# Side-chain replacements in a minibinder against a Planctomycetia protein

The starting design was a 67-residue minibinder that lay against its target mainly through its third helix and its N-terminal loop. The target was a carboxypeptidase regulatory-like domain-containing protein from Planctomycetia, possibly a single domain of it.

Target sequence: MLRHVAVASLLLSAVGCGSDVPFEYLRVQGRLTYEDGSVIPASGIRLQFVPVDAQPVDGAYPRPASADVDAQGNFKNVTSYKYGDGLIPGKHKVAIFYANDKDGKLLVPKEFTHAGTTSLVVDTADAPFEMKVPKP

Starting binder sequence: QFRFGAPPPKDPEDVRLFLEEARRFAERNPKFRRVYDQFIAENGGRYSREAVINLYDAFAYFYGNDQ

Here is the predicted structure of the unmutated complex.
Amino acid sequence: MLRHVAVASLLLSAVGCGSDVPFEYLRVQGRLTYEDGSVIPASGIRLQFVPVDAQPVDGAYPRPASADVDAQGNFKNVTSYKYGDGLIPGKHKVAIFYANDKDGKLLVPKEFTHAGTTSLVVDTADAPFEMKVPKP
Amino acid sequence: QFRFGAPPPKDPEDVRLFLEEARRFAERNPKFRRVYDQFIAENGGRYSREAVINLYDAFAYFYGNDQ
């Protein structure tokens, strides 16, 4: 079945009234850089967006979204449930995964690598996002 | 270290690993513990795909906000 959980692949199924989940999504995009505007020199960086104040609806929990960061620091196709569907409106904590050089050295401060410790927060009202982190 | 993200686990071994991590997290996070205990009580040891997805979404929500 094309709509089993390989959601990162393609928009393959649409259901009428959004019966799969009780959330609305806003398509968003942005760019991740160091504070000086330079690109983080890692390949395969993946962002995780964790809703801060979204509440469960009828037992359905708001799922964290993800996006892949390209070589210029841009990210598109932020995905919560269906590829590219975006984010639940509001604030999200942002964690940065796989920001390592070829030797495994972390290229962002460690606190940004977990949603529980990150100080990086974006609001869908401010998209497109300009996300900046200090050098480690 | 368990890394959560989309999509929820699908292969039986990934589901098993997720359920073990969920059990461990329930021991230290009371809000998730309530969801986890209901999942166990309602499903009786064989979990539909939908039940696993619902638990995973709850896990990711509480785990991502865990201090």
């Amino acid at each position: 079945m094309l709509r089993h959980v390989a959601v990162a692949s393609l928009l393959l199924s649409a259901v009428g009234c959004g019966s799969d989940v009780p959330f609305e999504y806003l398509r968003v995009q942005g760019r991740l850089t160091y504070e000086d505007g330079s690109v983080i020199p890692a390949s395969g960086i993946r962002l995780q967006f964790v809703p801060v104040d979204a509440q469960p609806v009828d037992g359905a929990y708001p799922r964290p979204a993800s996006a892949d960061v390209d070589a210029q620091g841009n990210f598109k196709n932020v995905t919560s449930y269906k590829y590219g569907d975006g984010l639940i409106p509001g604030k999200h904590k942002v964690a940065i995964f796989y920001a390592n050089d070829k030797d495994g050295k972390l290229l962002v401060p460690k606190e940004f690598t977990h949603a529980g410790t990150t100080s990086l927060v974006v609001d869908t009202a401010d998209a497109p996002f300009e996300m900046k982190v200090p050098k480690p | 270290q368990f890394r959560f993200g989309a999509p929820p686990p699908k292969d039986p071994e990934d589901v098993r690993l997720f359920l073990e991590e969920a059990r461990r997290f329930a021991e230290r996070n009371p809000k998730f513990r309530r969801v986890y205990d209901q999942f166990i009580a309602e499903n009786g040891g064989r979990y539909s795909r939908e039940a696993v997805i619902n638990l995973y979404d709850a896990f990711a929500y509480f785990y991502g906000n865990d201090q």

All structures and binding changes described here were computational predictions, not experimental observations.

On the binder's third helix, Asp57 formed a salt bridge with target Arg63, and Ala60 rested on target Pro64. Binder Ala58, Tyr61 and Phe62, with Val35 from the second helix, gathered around the target's own Tyr61. Binder Tyr61 also met target Pro62 and hydrogen-bonded to the backbone of target Ala54. In the binder's loop, Arg3 lay against target Tyr98, Phe4 against Gln48 and Pro64, and Pro8 against Arg63, while the Ala6 backbone hydrogen-bonded to target Arg46.

Each variant was compared with its parent sequence, the best design up to that point.

## V35F and D57W

The variant carrying V35F and D57W ranked worse. It could not be placed reliably on the target. Tryptophan could not keep the salt bridge to target Arg63, and phenylalanine added bulk beside target Tyr61, so either replacement may have been responsible.

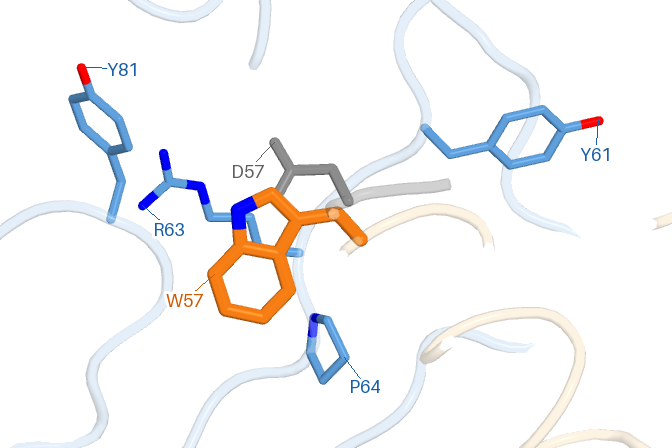
D57W is shown near target Tyr61, Arg63, Pro64 and Tyr81, with the old side chain gray, the new one orange and target residues blue. Dashes in these pictures mark polar contacts in a single prediction; the text goes by what most predictions agree on, which may be fewer bonds.

## P8A and R49M

Combining P8A with R49M left predicted binding about the same. Binder Ala8 lost the proline's contact with target Arg63, which suggested that this contact mattered little. Binder position 49 made no lasting contact as either arginine or methionine.

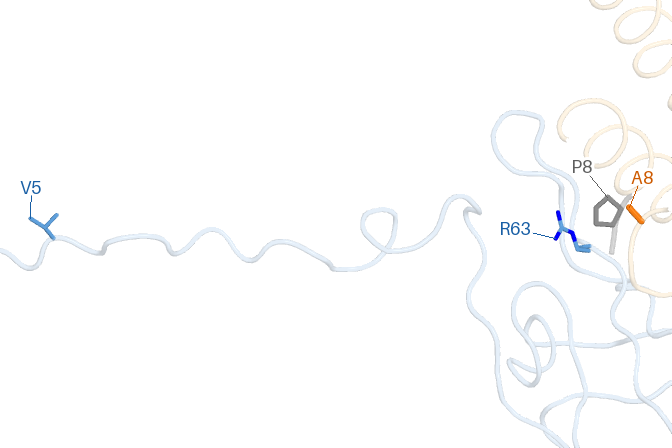
P8A is shown with target Val5 and Arg63.

## R3E and K10F

With R3E and K10F, the ranking hardly moved. Binder residue 3 traded target Tyr98 for neighbouring Phe97, apparently tolerating the charge reversal, while residue 10 stayed out of the interface.

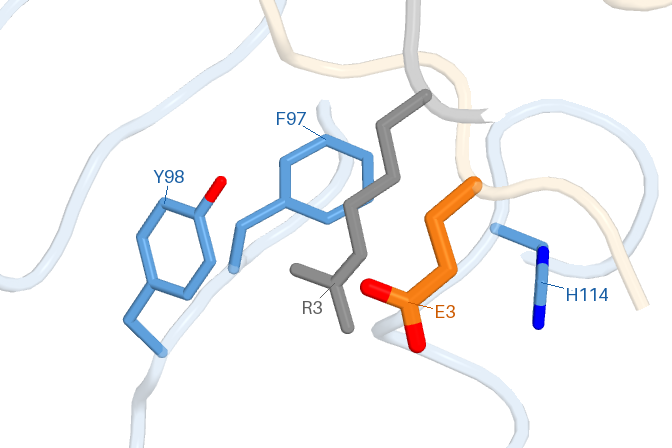
R3E is shown with target Phe97, Tyr98 and H114's imidazole side chain.

## A58L and Y61W

Together, A58L and Y61W were predicted to weaken binding. The variant's position was uncertain. Both replacements enlarged side chains lying against target Tyr61, so crowding was plausible, as was loss of the binder tyrosine's hydrogen bond to target Ala54.

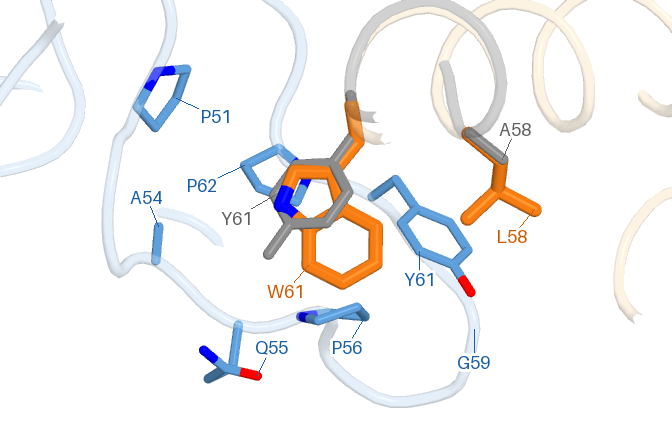
Y61W and A58L are overlaid on the parent pose near target Ala54, Tyr61 and Pro62.

## F4Q and A6V

After F4Q and A6V, the modelled interface deteriorated, and no dependable arrangement emerged. Polar glutamine may have covered target Gln48 and Pro64 less well than the phenyl ring. Alternatively, branched valine may have disturbed the backbone hydrogen bond to target Arg46.

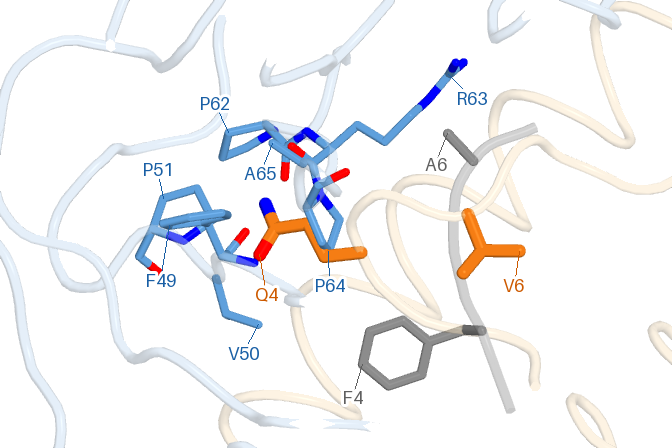
F4Q and A6V are overlaid on the parent pose near target Val50, Pro64 and Ala65.

## K10L and Q67E

The K10L and Q67E variant ranked level with the parent sequence. Binder Gln67 had only grazed target Lys93 and Gly116, and glutamate formed no lasting contact despite the nearby positive charge. Binder residue 10 remained unengaged.

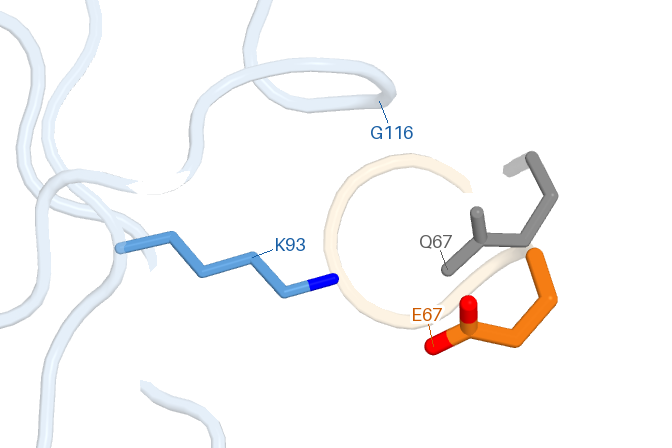
Q67E is shown with target Lys93 and Gly116.

## R3K and Q67S

Introducing R3K and Q67S made little difference to the modelled interaction. Binder Lys3 lost the arginine's contact with target Tyr98, while Ser67 gained a hydrogen bond to the backbone of target Gly116. These changes near the chain ends may have been minor or may have cancelled.

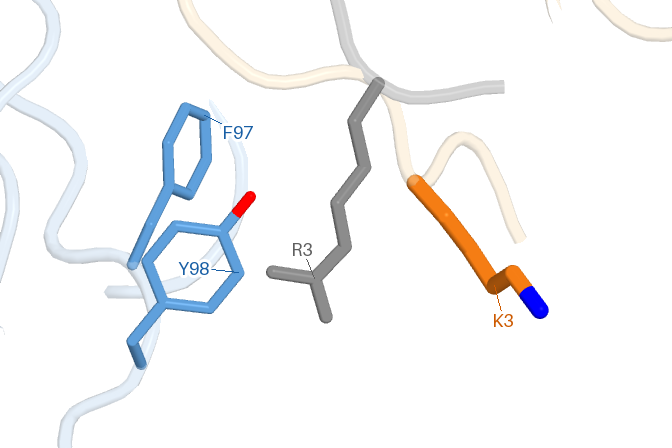
R3K is shown with target Phe97 and Tyr98.

## P8A and D57Y

Pairing P8A with D57Y was predicted to destabilize the complex. Both original residues had touched target Arg63, and the new contacts could not be established. Because P8A had been tolerated earlier, D57Y was the likelier cause. As with tryptophan, a large aromatic ring may have fitted poorly here.

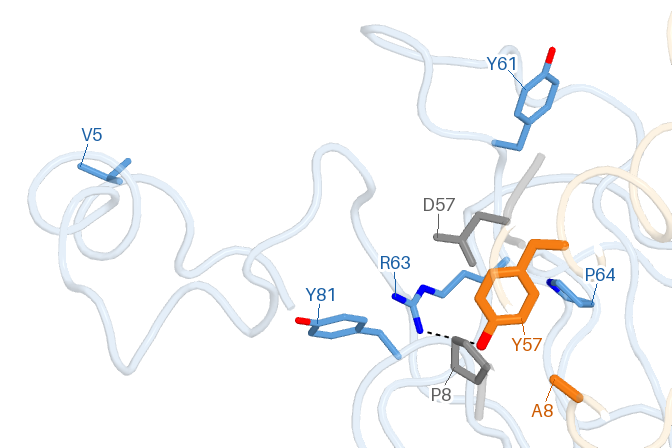
D57Y and P8A are shown with target Tyr61, Arg63, Pro64 and Tyr81.

## A58M and F62Y

The modelled interaction got weaker with A58M and F62Y. Both binder positions had rested against target Tyr61, and the variant had no trustworthy placement. A longer side chain at 58 or an added hydroxyl at 62 could have upset this largely nonpolar cluster.

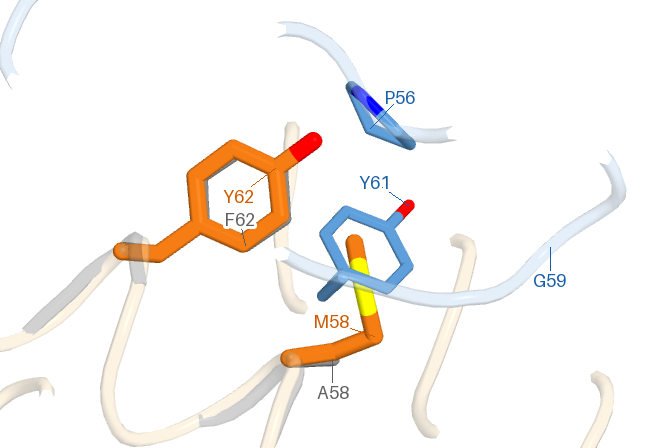
A58M and F62Y are overlaid on the parent pose near target Pro56, Gly59 and Tyr61.

## I53A and D57N

The replacements I53A and D57N left the ranking essentially unchanged. Binder Ala53 gave up a marginal contact with target Arg63. Binder Asn57 lost the salt bridge but lay against target Arg63 and Tyr61. Set beside the aromatic replacements, this suggested that size mattered more than charge at position 57.

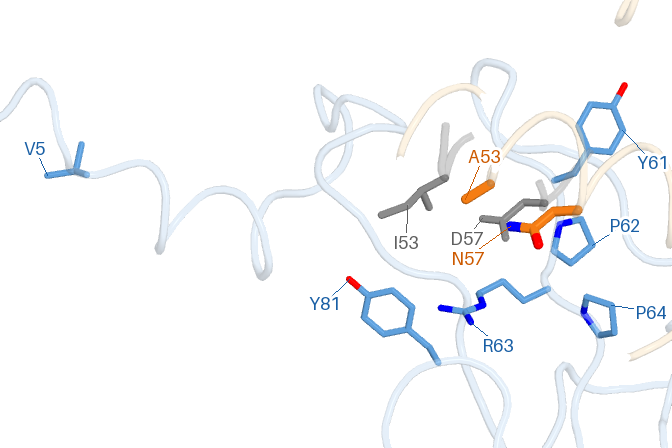
D57N and I53A are shown with target Tyr61, Arg63 and Tyr81.

## A6T and G64F

The combination of A6T and G64F was predicted to strengthen binding greatly, and it replaced the starting design as the parent sequence. Binder Gly64 had only skimmed target Val50, Ala115 and Gly116, whereas Phe64 settled against Val50 and Ala115. Binder Thr6 lost the backbone hydrogen bond to target Arg46.

The binder also shifted. Its Tyr63 now touched and hydrogen-bonded to target His114, and its Tyr61 lost the bond to target Ala54. Covering a nonpolar patch with a phenyl ring was a plausible source of the gain, although neither replacement was tested alone.

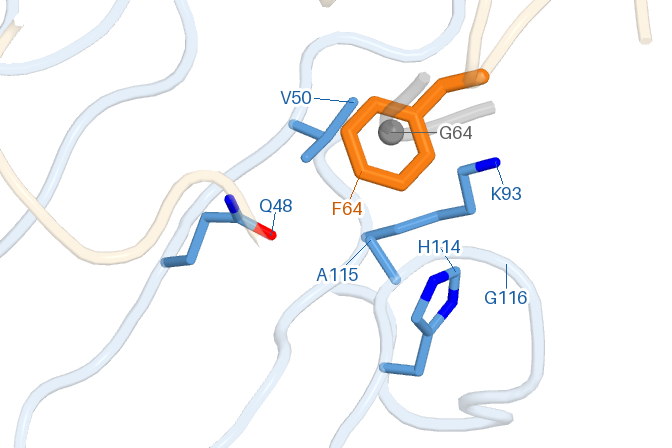
G64F is shown with target Val50, His114, Ala115 and Gly116.

## A58V and F64N

With A58V and F64N, the variant ranked far worse. Binder Val58 still met target Tyr61, and Asn64 still met target Val50 and Ala115, even adding a backbone hydrogen bond to target Lys93. The contacts alone therefore did not explain the loss. A polar amide may have been a poor substitute for the ring on this nonpolar surface, though valine could also have contributed.

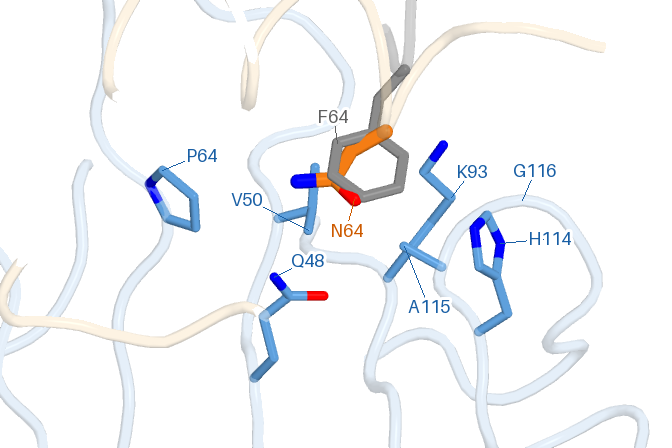
F64N is shown with target Val50, Lys93 and Ala115.

## R3E and T6E

Predicted binding stayed about level after R3E and T6E. Binder Glu3 lost a faint contact with target Phe97, and Glu6 formed a salt bridge with target Arg46. The new ion pair brought no evident net benefit, perhaps because charged groups give up favourable hydration when they pair.

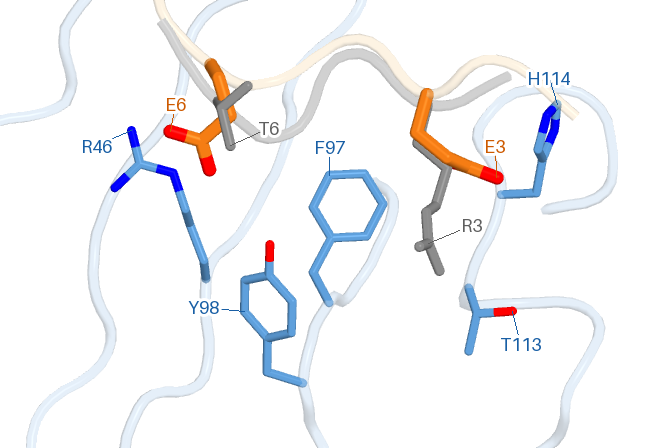
T6E and R3E are shown with target Arg46, Phe97 and Tyr98.

## Q1N and R3V

The Q1N and R3V variant ranked much like its parent. Binder Val3 sat against target Phe97, which arginine had only brushed, and residue 1 had no persistent partner before or after. Position 3 again appeared permissive.

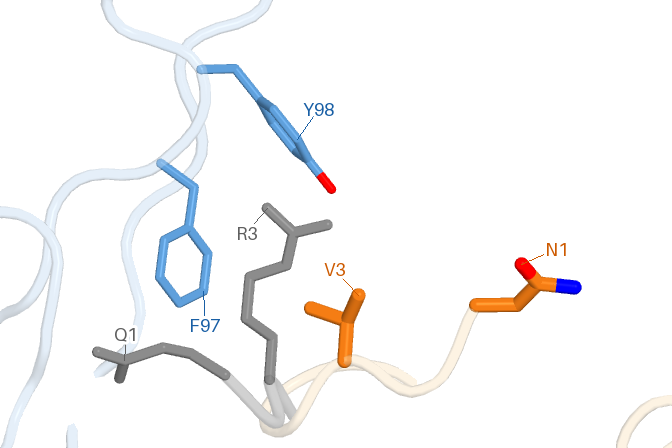
R3V and Q1N are shown near target Phe97 and Tyr98, with the parent overlaid on the new pose.

## A58T and Y61L

The modelled interface deteriorated sharply with A58T and Y61L, leaving the binding geometry unresolved. In the parent sequence, binder Tyr61 had hydrogen-bonded to target Gln55 and lain against target Pro56, Tyr61 and Pro62. Leucine offered neither the hydroxyl nor the flat ring, and threonine at 58 may also have crowded target Tyr61.

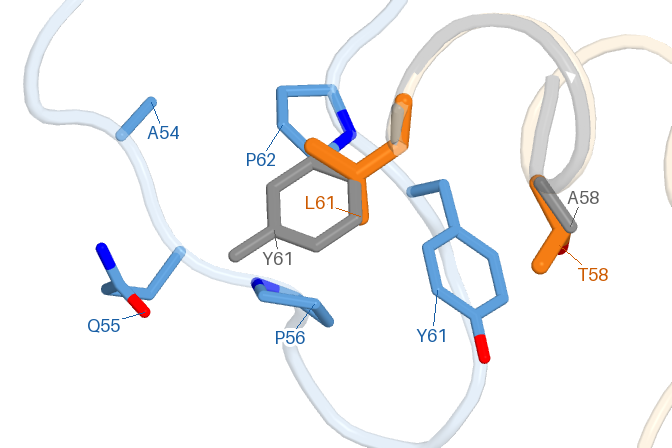
Y61L and A58T are overlaid on the parent pose near target Gln55, Pro56, Tyr61 and Pro62.

## E50R and I53G

The variant with E50R and I53G ranked better and became the parent sequence. Binder Arg50 came just within reach of target Asp20, and Gly53 stayed in marginal contact with target Arg63. Elsewhere, binder Pro8 gained contact with target Arg63, and Asp57 with target Tyr61. A more favourable charge near the aspartate or more room beside the target arginine might have helped.

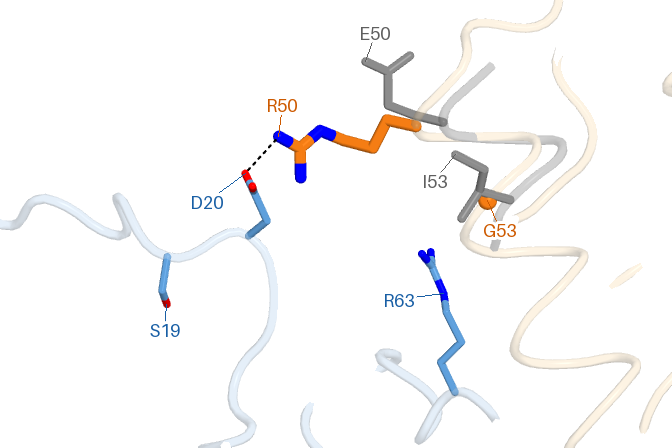
E50R and I53G are shown with target Ser19, Asp20 and Arg63.

## P8D and Y61R

Together, P8D and Y61R were predicted to destabilize the complex severely. No reliable placement was found. Binder Pro8 had rested on target Arg63, but the larger disruption probably came at position 61, where a flexible, charged side chain replaced a ring lying against target Pro56, Tyr61 and Pro62.

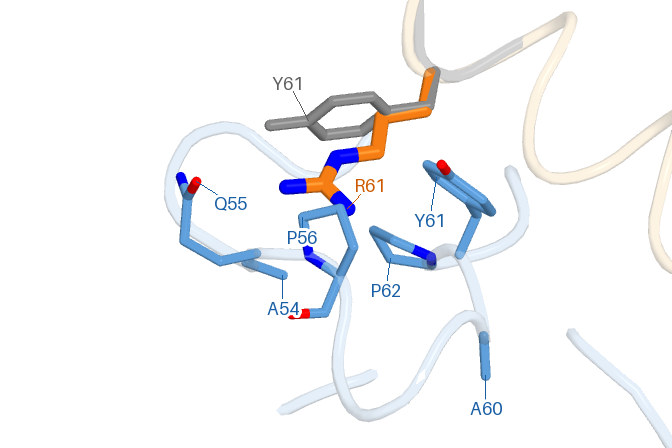
Y61R is overlaid on the parent pose near target Gln55, Pro56, Tyr61 and Pro62.

## G5P and N54R

With G5P and N54R, the modelled interaction got stronger, and both were carried forward. Neither new residue made lasting contact, although binder Gly5 had brushed target Arg46, Gln48, Ser66 and Phe97. Instead, binder Arg3 gained contact with target Tyr98, and Thr6 touched and hydrogen-bonded to target Gln48. Binder Pro8 and Tyr63 eased away from target Arg63 and His114, respectively. Proline may have acted indirectly by restricting the loop's shape, but a contribution from N54R could not be excluded.

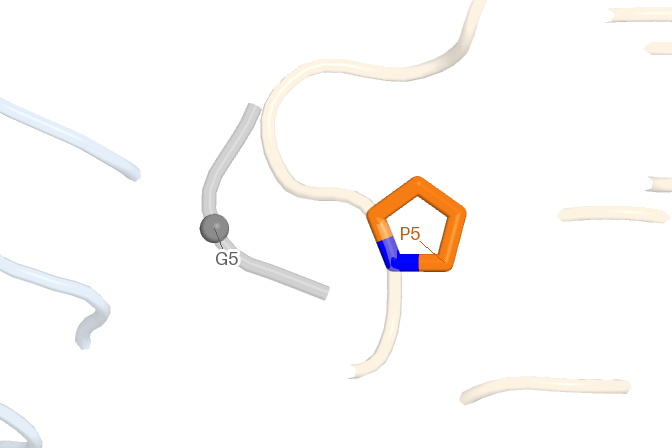
G5P is shown with the parent overlaid on the new pose and no target residue near enough to draw.

## Y61D and Y63F

The pair Y61D and Y63F was predicted to weaken binding greatly, and the variant's contacts were uncertain. Binder Tyr63 had only grazed target His114, whereas Tyr61 had engaged target Gln55, Pro56, Tyr61 and Pro62. Exchanging that ring for a short, charged side chain seemed the likelier cause.

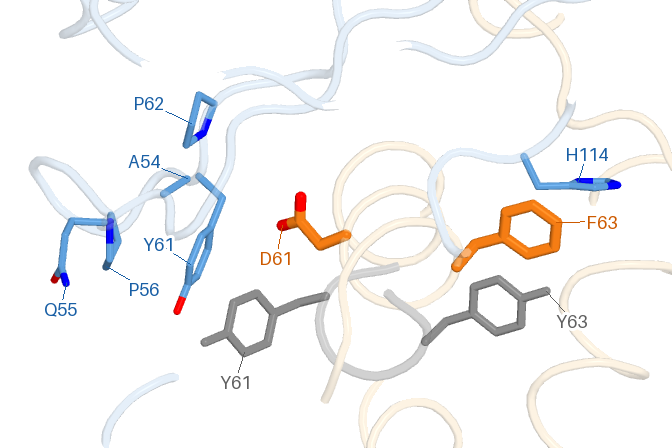
Y61D and Y63F are shown with target Gln55, Pro56, Tyr61, Pro62 and His114.

## The final design and the target's preferences

The best design carried G5P, A6T, E50R, I53G, N54R and G64F. It ranked far better than the start, and its interface was predicted with confidence.

Final binder sequence: QFRFPTPPPKDPEDVRLFLEEARRFAERNPKFRRVYDQFIAENGGRYSRRAVGRLYDAFAYFYFNDQ

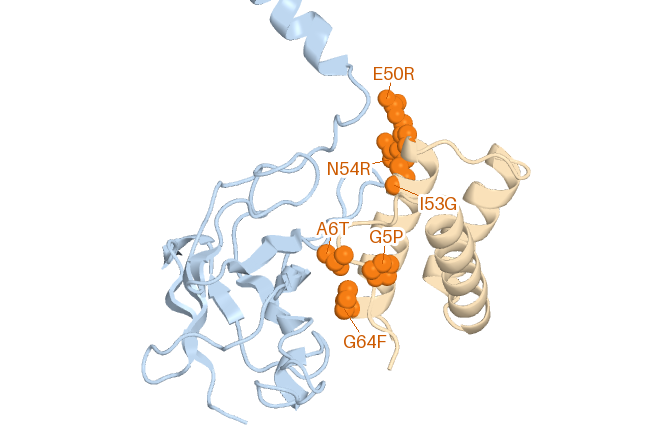
The final complex is shown with the target pale blue, the binder pale orange and side chains differing from the start as orange spheres.

The predictions favored a third helix with aromatic side chains at 61 and 64. Binder Tyr61 lay against target Pro56, Tyr61 and Pro62 and hydrogen-bonded to Gln55, while binder Phe64 covered target Val50, Pro64 and Ala115. Binder Ala58 and Phe62 met target Tyr61, and Ala60 met target Pro64. Position 57 appeared to need a compact side chain: the final aspartate formed a salt bridge with target Arg63 and a hydrogen bond with Tyr81, though asparagine had been tolerated earlier. Binder Tyr56 and the Gly53 backbone also held target Arg63.

In the binder's loop, the favored arrangement included Pro5, with Thr6 and the Phe4 backbone hydrogen-bonding to target Gln48 and Pro7 resting on target Arg46. Binder Arg3 engaged target Phe97 and Tyr98, but earlier replacements there, and at positions 1, 10 and 67, had made little difference.

The predictions disfavored variants with a large aromatic at binder position 57, a residue larger than alanine at 58, a replacement for Tyr61, or a polar amide in place of Phe4 or Phe64. Because replacements always came in pairs, each of these single-position preferences remained an inference.